# Mutating a nanobody against the Protein Smg homolog of *Conchiformibius steedae*

Target, the Protein Smg homolog: MIDVMAFLIKHFHSIQVCPSGDDLGSVLENAGFSDREIGTMILFVQLLNDMPMMADFHAPQQALRIYCRDETETLPAAVRAMLHTWQQDGTLLPAQREFVIHALMHLPYDEITVETAKMLVVLALWAAQSEDGVAAADSEALLYGNGMMH

Starting nanobody, numbered sequentially along the chain: QVQLVESGGGPVEAGGSLRLSCAASGRTYSIQNFAWFRQAPGKEREFLSVLWWYSGSTSIADSVKGRFTMSRDPAKITVYLQMNGLKPEDTAVYYCAAAKRVFRSGVGSESKYDDWGQGTQVTVSS

Backbone model:
Amino acid sequence: MIDVMAFLIKHFHSIQVCPSGDDLGSVLENAGFSDREIGTMILFVQLLNDMPMMADFHAPQQALRIYCRDETETLPAAVRAMLHTWQQDGTLLPAQREFVIHALMHLPYDEITVETAKMLVVLALWAAQSEDGVAAADSEALLYGNGMMH
Amino acid sequence: QVQLVESGGGPVEAGGSLRLSCAASGRTYSIQNFAWFRQAPGKEREFLSVLWWYSGSTSIADSVKGRFTMSRDPAKITVYLQMNGLKPEDTAVYYCAAAKRVFRSGVGSESKYDDWGQGTQVTVSS
Repeated sequence: MIDVMAFLIKHFHSIQVCPSGDDLGSVLENAGFSDREIGTMILFVQLLNDMPMMADFHAPQQALRIYCRDETETLPAAVRAMLHTWQQDGTLLPAQREFVIHALMHLPYDEITVETAKMLVVLALWAAQSEDGVAAADSEALLYGNGMMH
Repeated sequence: QVQLVESGGGPVEAGGSLRLSCAASGRTYSIQNFAWFRQAPGKEREFLSVLWWYSGSTSIADSVKGRFTMSRDPAKITVYLQMNGLKPEDTAVYYCAAAKRVFRSGVGSESKYDDWGQGTQVTVSS
């Protein structure tokens, strides 16, 4: 997953110019990615495009996120702690947090890791760059370096 | 671009078991959800189950919970419906459906599914 996310961010400077659905599938197929990698990226781009609907949650930035049973059984404590920390320090907006949680819940259990969660945060920041150009400048560095998050 | 082929239907005695298969071909990486529906003679199509392809999670309609289970084989791009304790009222044409968008609500709505198989007949006799 790291390689296909890195490819997407390197080849498309914003989500507005990123293809979706079958068009994205064709681009990634031509780049030689596996069917599983392609299908997962189509899912993540779909979720990113749906993120304004997730923002209908009216939770304040500092509010504790309450996890349901399915989420606590699926999401490792380390992942939930990382999301809490980044939300509290302002790095991660509530809508972006909900994207990361939603995307993780669609992955197989063995892929729900702190590393995958960090990658999804970078993907969310990349998707926001048309709204905040400063965040976009750090997306690639975050993929290859730990601690480039604001 | 996606083709769905159901198999495994046929006659079965009441109380028996049957496993339906739905094999997908074509641009299968575009599929996010699979579902099973059935249609008994003279009735509307009924939702039975949904599977979120990449997570493997499933949801089963209350009417068949405890008797029917849905599963997948990722290597064959195939989903299954295991039907146990079959009754004459389970007699229907069973359809496999696939969707290119993931959704969490309205999973029983036929309009959410982009591709459909031709169906396989299940006939339960006493």

All structures and changes in binding described here were computed, not measured.

## Y54→I + S55→T

The CDR2 mutations Y54→I + S55→T were predicted to weaken binding. In the parent, binder Y54 lay against target G39, while binder S55 formed a backbone-to-backbone hydrogen bond with target H106. Two β-branched side chains may have strained this loop, but the variant could not be placed reliably and was dropped.

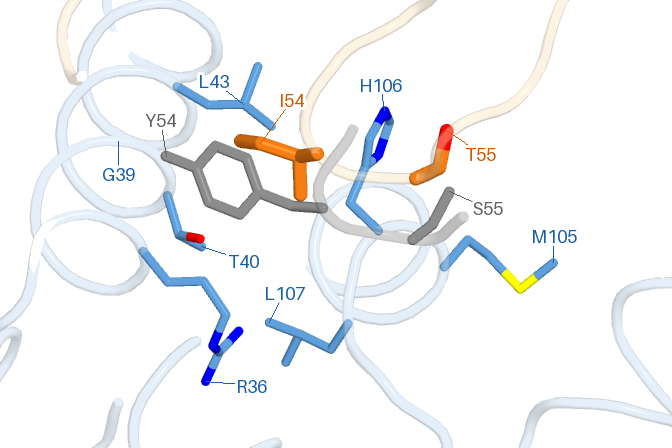
Y54→I + S55→T near target G39 and H106, with old side chains gray, new ones orange and target residues blue. These views use one predicted model apiece and draw its polar contacts as dashes; the text goes by what most predictions agree on, which may be fewer bonds.

## R27→Y + R101→L

With R27→Y + R101→L, the nanobody was expected to be a much weaker binder, so the parent stayed. Binder R27 had hydrogen-bonded to target S26, and binder R101 had touched target Q46 and formed a salt bridge with D50. No dependable complex emerged, and either mutation could have been responsible.

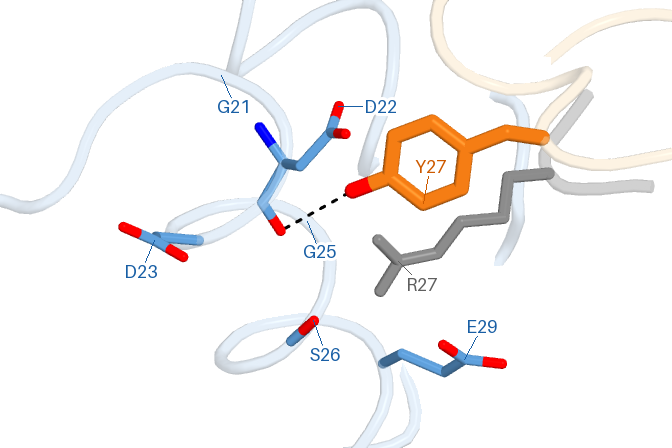
R27→Y near target D22, S26 and E29.

## T28→E + W52→S

T28→E + W52→S came out behind in the prediction and was discarded. Binder T28 had no consistent contact, and binder W52 only grazed target H106, so lost contacts explained little. The variant's placement was uncertain; perhaps the buried bulk of tryptophan had supported the nanobody's loops.

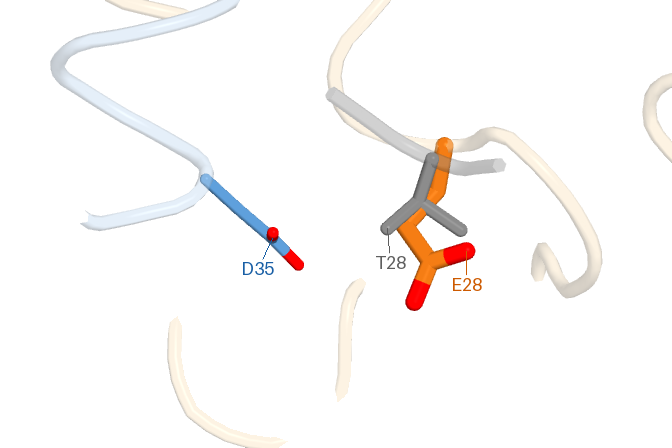
T28→E near target D35.

## S55→V + R101→F

By the model, S55→V + R101→F was far less likely to bind. It altered the serine bonded to target H106 and removed the charge paired with target D50. The variant had no convincing binding position to show which mattered, and the parent was retained.

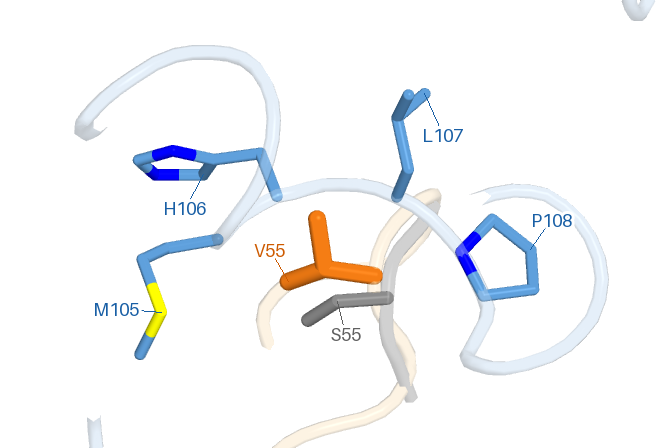
S55→V near target M105, H106 and L107.

## Y54→T + V102→H

Y54→T + V102→H left predicted binding about the same and was not adopted. Binder T54 met target T40, L43 and H106, whereas tyrosine had met G39. Binder H102 preserved valine's contacts with target L43 and H106 and its hydrogen bond to Q46. That bond used the binder's backbone, which may explain why it survived a different side chain.

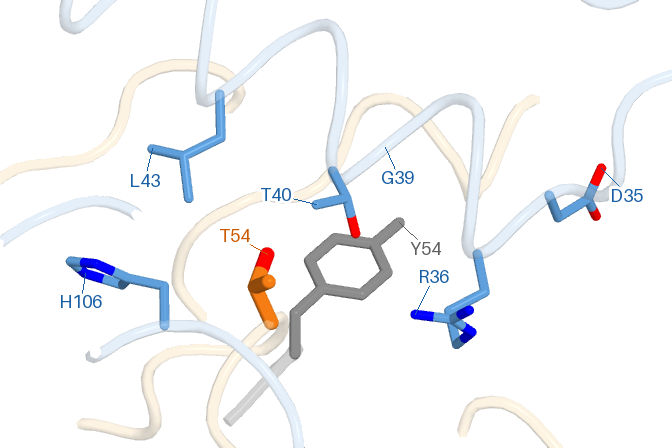
Y54→T near target G39, T40, L43 and H106.

## K100→R + R101→Y

The CDR3 mutations K100→R + R101→Y were predicted to strengthen binding, and this variant became the parent. Binder R100 kept the salt bridge to target D22, where arginine's broad guanidinium group may have suited the carboxylate better than lysine's amine. Binder Y101 still rested on target Q46 but gave up the D50 bridge, and binder V102 lost contact with target H106. The D50 bridge thus appeared dispensable, though neither mutation could be credited alone.

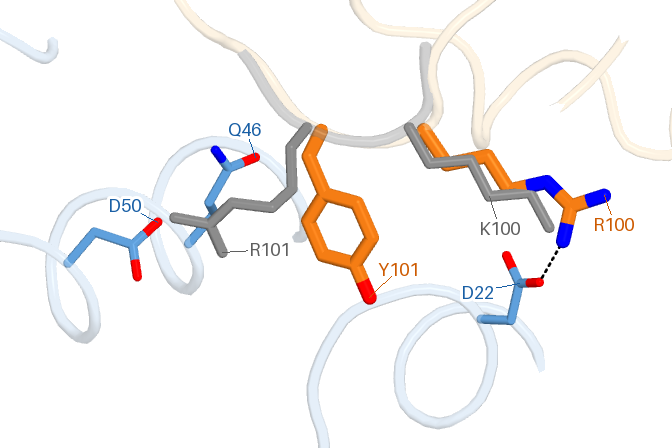
K100→R + R101→Y near target D22, Q46 and D50.

## Y101→S + F103→L

Y101→S + F103→L came out ahead in the prediction and was carried forward. Binder S101 only brushed target Q46, against which tyrosine had packed, and neither side chain at binder position 103 consistently reached the target. The contacts did not explain the gain.

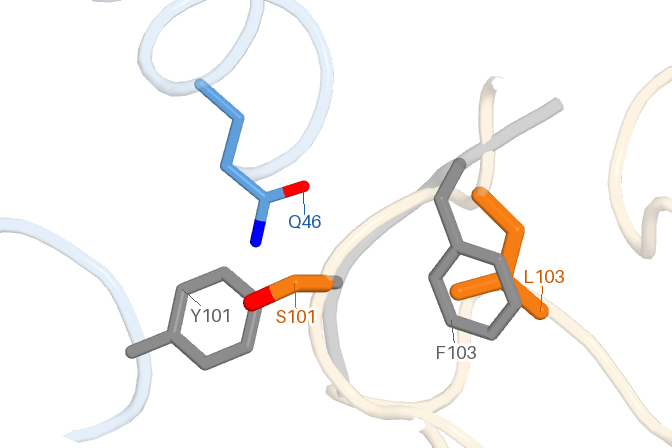
Y101→S + F103→L near target Q46.

## Y29→L + E110→P

Y29→L + E110→P was predicted to weaken binding greatly and was set aside. The ring of binder Y29 had nestled among target G25, D35, I38 and I42, while binder E110 had no lasting contact. With no reliable complex, two explanations remained: leucine may have filled the ring's site poorly, or proline may have distorted CDR3.

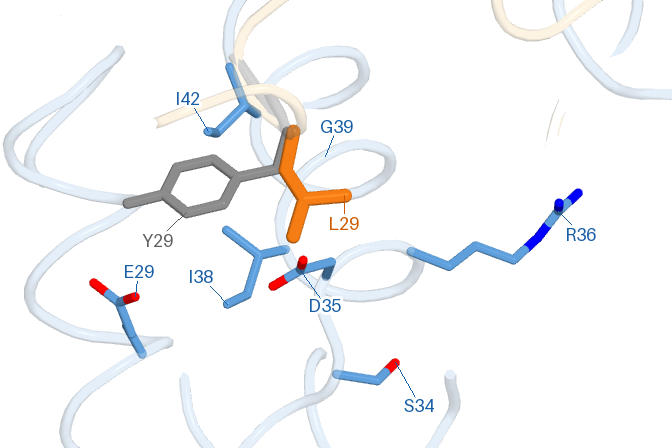
Y29→L near target D35, I38 and I42.

## G106→S + V107→L

The prediction put G106→S + V107→L roughly level with the parent, which stayed in place. Neither CDR3 position engaged the target steadily before or after mutation, consistent with the neutral result.

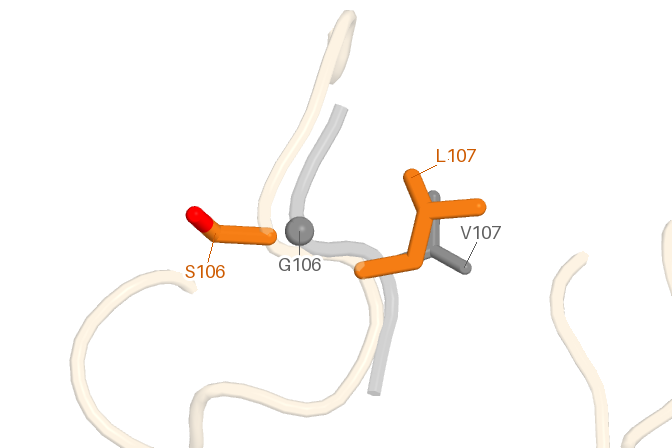
G106→S + V107→L, with no target residue near enough to draw.

## Y29→L + G106→S

The Y29→L + G106→S variant was expected to be a much weaker binder and was rejected. It lacked the ring that had fitted against target I38 and I42, and it found no clear binding position. Since G106→S had just been tolerated in another pairing, the loss of tyrosine was the likelier cause.

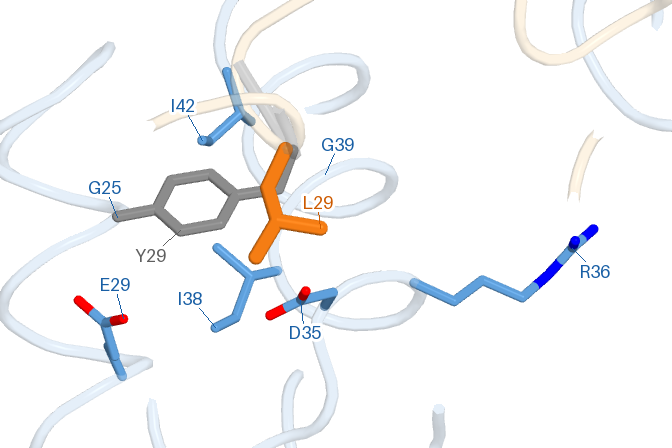
Y29→L near target G25, E29, I38 and I42.

## Y54→M + S55→N

Y54→M + S55→N was more likely to bind, by the model, and became the parent. Binder M54 exchanged tyrosine's contact with target G39 for T40, L43, H106 and L107, a partly hydrophobic patch that plausibly suited flexible methionine. Binder N55 lay against target H106 and L107 and hydrogen-bonded to the backbone of target M105, replacing serine's backbone bond to H106. Either mutation, or both, could have supplied the gain.

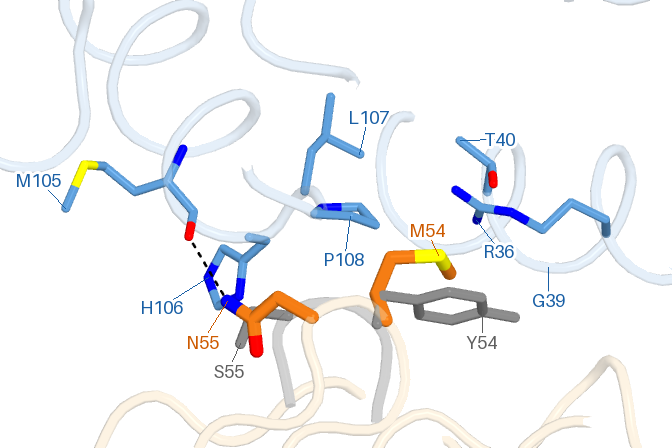
Y54→M + S55→N near target T40, M105, H106 and L107.

## Y29→E + R104→Y

Y29→E + R104→Y fell far behind in the prediction and was dropped. In the parent, binder Y29 both packed into its site and hydrogen-bonded to target E29, while binder R104 leaned on target L47. The variant could not be positioned with confidence. A glutamate beside target E29 and D35 would probably be repelled, although R104→Y may also have contributed.

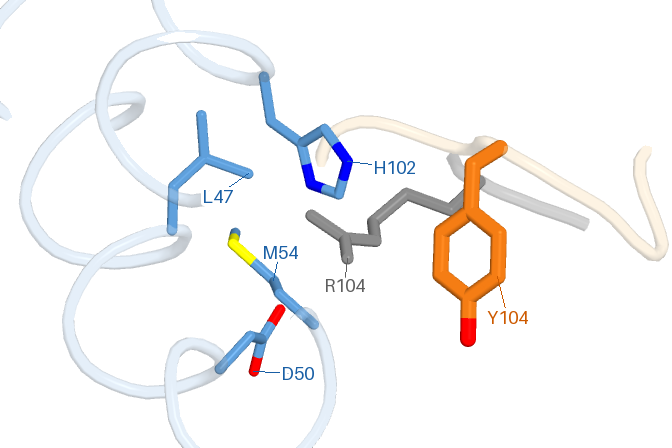
R104→Y near target L47, D50 and H102.

## Y29→F + S30→R

Y29→F + S30→R was predicted to weaken binding, leaving the parent unchanged. Binder F29 kept the ring's packing but, lacking a hydroxyl, lost the hydrogen bond to target E29. Binder R30 gained a salt bridge with target D22, which serine had scarcely reached. This suggested that the hydroxyl mattered, though the arginine might have carried a cost of its own, since binder R100 already paired with that aspartate.

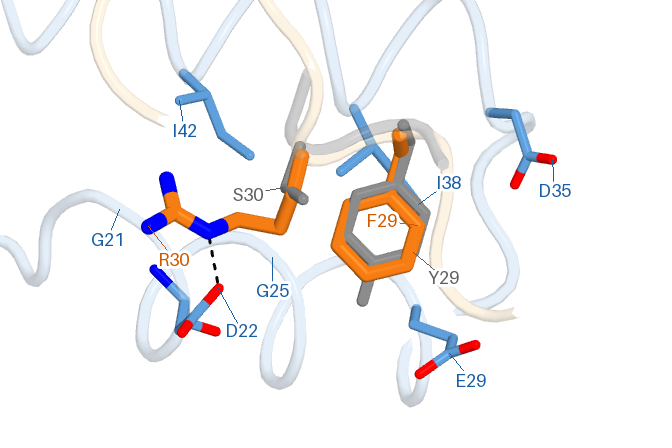
Y29→F + S30→R near target D22, E29, I38 and I42.

## N55→D + V102→I

By the model, N55→D + V102→I made the nanobody far less likely to bind, and it was not kept. Binder D55 still touched target H106 but lost L107 and the bond to the M105 backbone. Unlike asparagine, a charged aspartate side chain cannot donate a hydrogen bond, which offered one explanation. Binder I102 kept target L43 and the backbone bond to Q46, but its packing shifted from Q46 to H106. Elsewhere, binder Q32 lost its bond to the backbone of target G39, suggesting a wider disturbance.

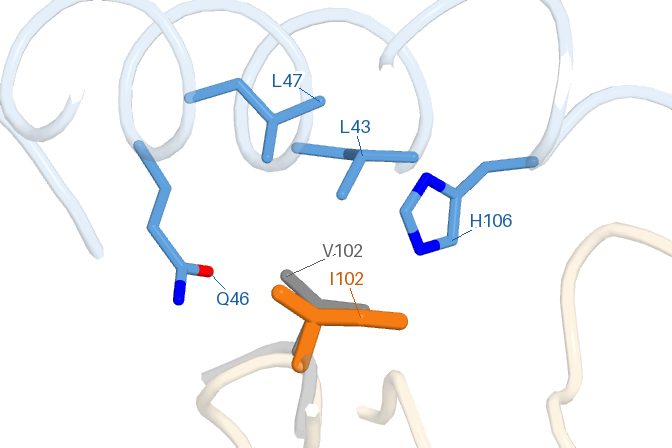
V102→I near target L43, Q46 and H106.

## Y29→D + S30→Y

A much weaker binder was expected from Y29→D + S30→Y, so the parent remained. Binder S30 had only skimmed target D22 and I42, and tyrosine may have been too bulky there. Aspartate at binder position 29 removed the ring and brought negative charge toward target E29 and D35. No trustworthy complex was available to separate these effects.

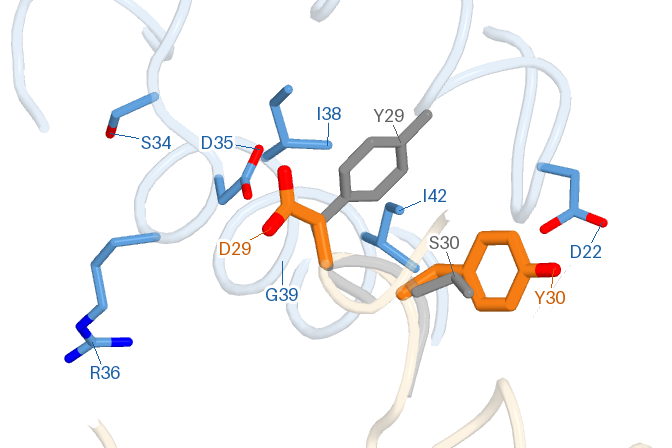
Y29→D + S30→Y near target D22, D35, I38 and I42.

## Y29→L + N55→S

Y29→L + N55→S was predicted to weaken binding sharply and was discarded. It removed both the tyrosine bonded to target E29 and the amide bonded to target M105. The variant's position was unresolved, possibly because two separate parts of the interface had loosened together.

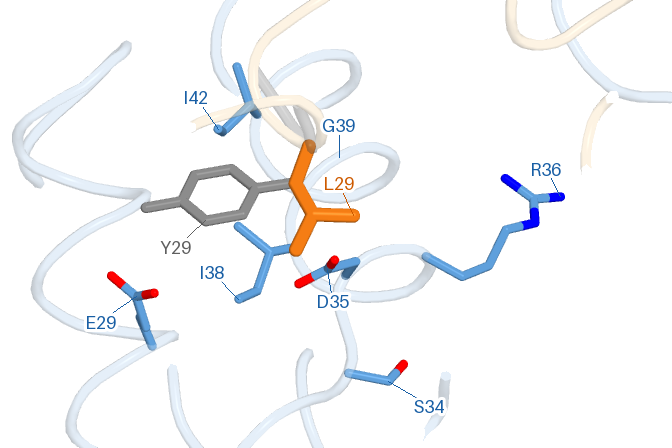
Y29→L near target E29, D35, I38 and I42.

## N55→S + S101→A

N55→S + S101→A came out far behind in the prediction and was not adopted. Binder S55 merely grazed target H106, losing asparagine's contacts with M105 and L107 without recovering the backbone bond that serine had made in the starting design. Binder A101 brushed target Q46 just as serine had, so position 55 was the more probable source of the loss.

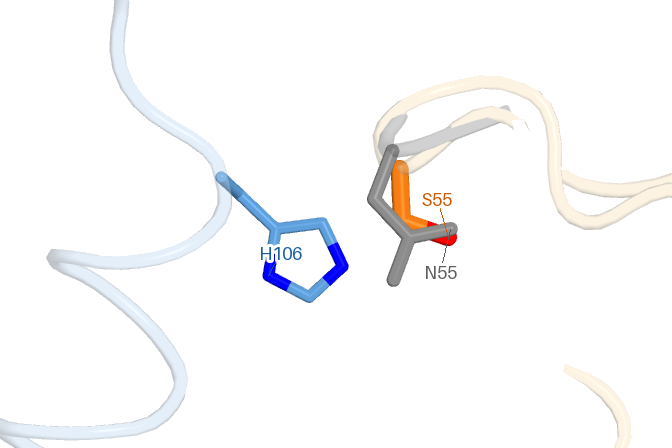
N55→S near target H106.

## The final design: Y54→M + S55→N + K100→R + R101→S + F103→L

The best design overall was expected to be a much stronger binder than the starting nanobody, and its interface was predicted with confidence.

Final sequence: QVQLVESGGGPVEAGGSLRLSCAASGRTYSIQNFAWFRQAPGKEREFLSVLWWMNGSTSIADSVKGRFTMSRDPAKITVYLQMNGLKPEDTAVYYCAAARSVLRSGVGSESKYDDWGQGTQVTVSS

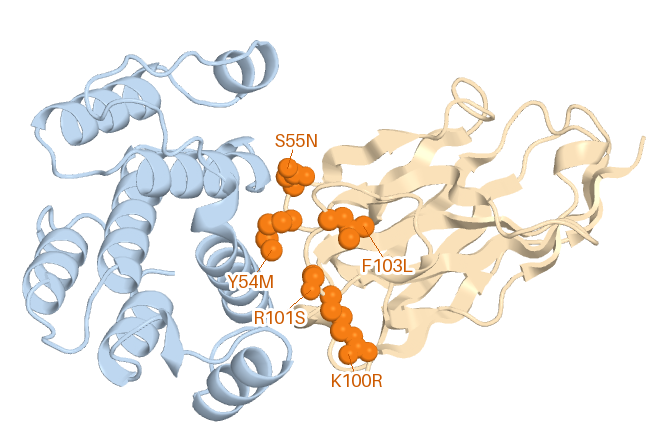
The final complex, with the target pale blue, the binder pale orange and side chains that differ from the start as orange spheres.

## What the predictions favored

In CDR1, the predictions favored tyrosine at binder position 29, with its ring against target G25, D35, I38 and I42 and a hydrogen bond to target E29. Every variant replacing it fell behind, least severely the one retaining an aromatic ring, though each carried a second mutation. Binder R27 and Q32 added hydrogen bonds to target S26 and the G39 backbone.

In CDR2, they favored flexible, hydrophobic M54 against target T40, L43, H106 and L107, paired with an amide at binder position 55 to reach the target M105 backbone.

In CDR3, the favored design offered positively charged R100 to target D22, compact V102 to target L43 and Q46, and the long side chain of R104 to target L47. A small residue sufficed at binder position 101, with no salt bridge to target D50.

The predictions argued against leucine or an acidic residue at binder position 29, and against exchanging binder N55 for aspartate or serine.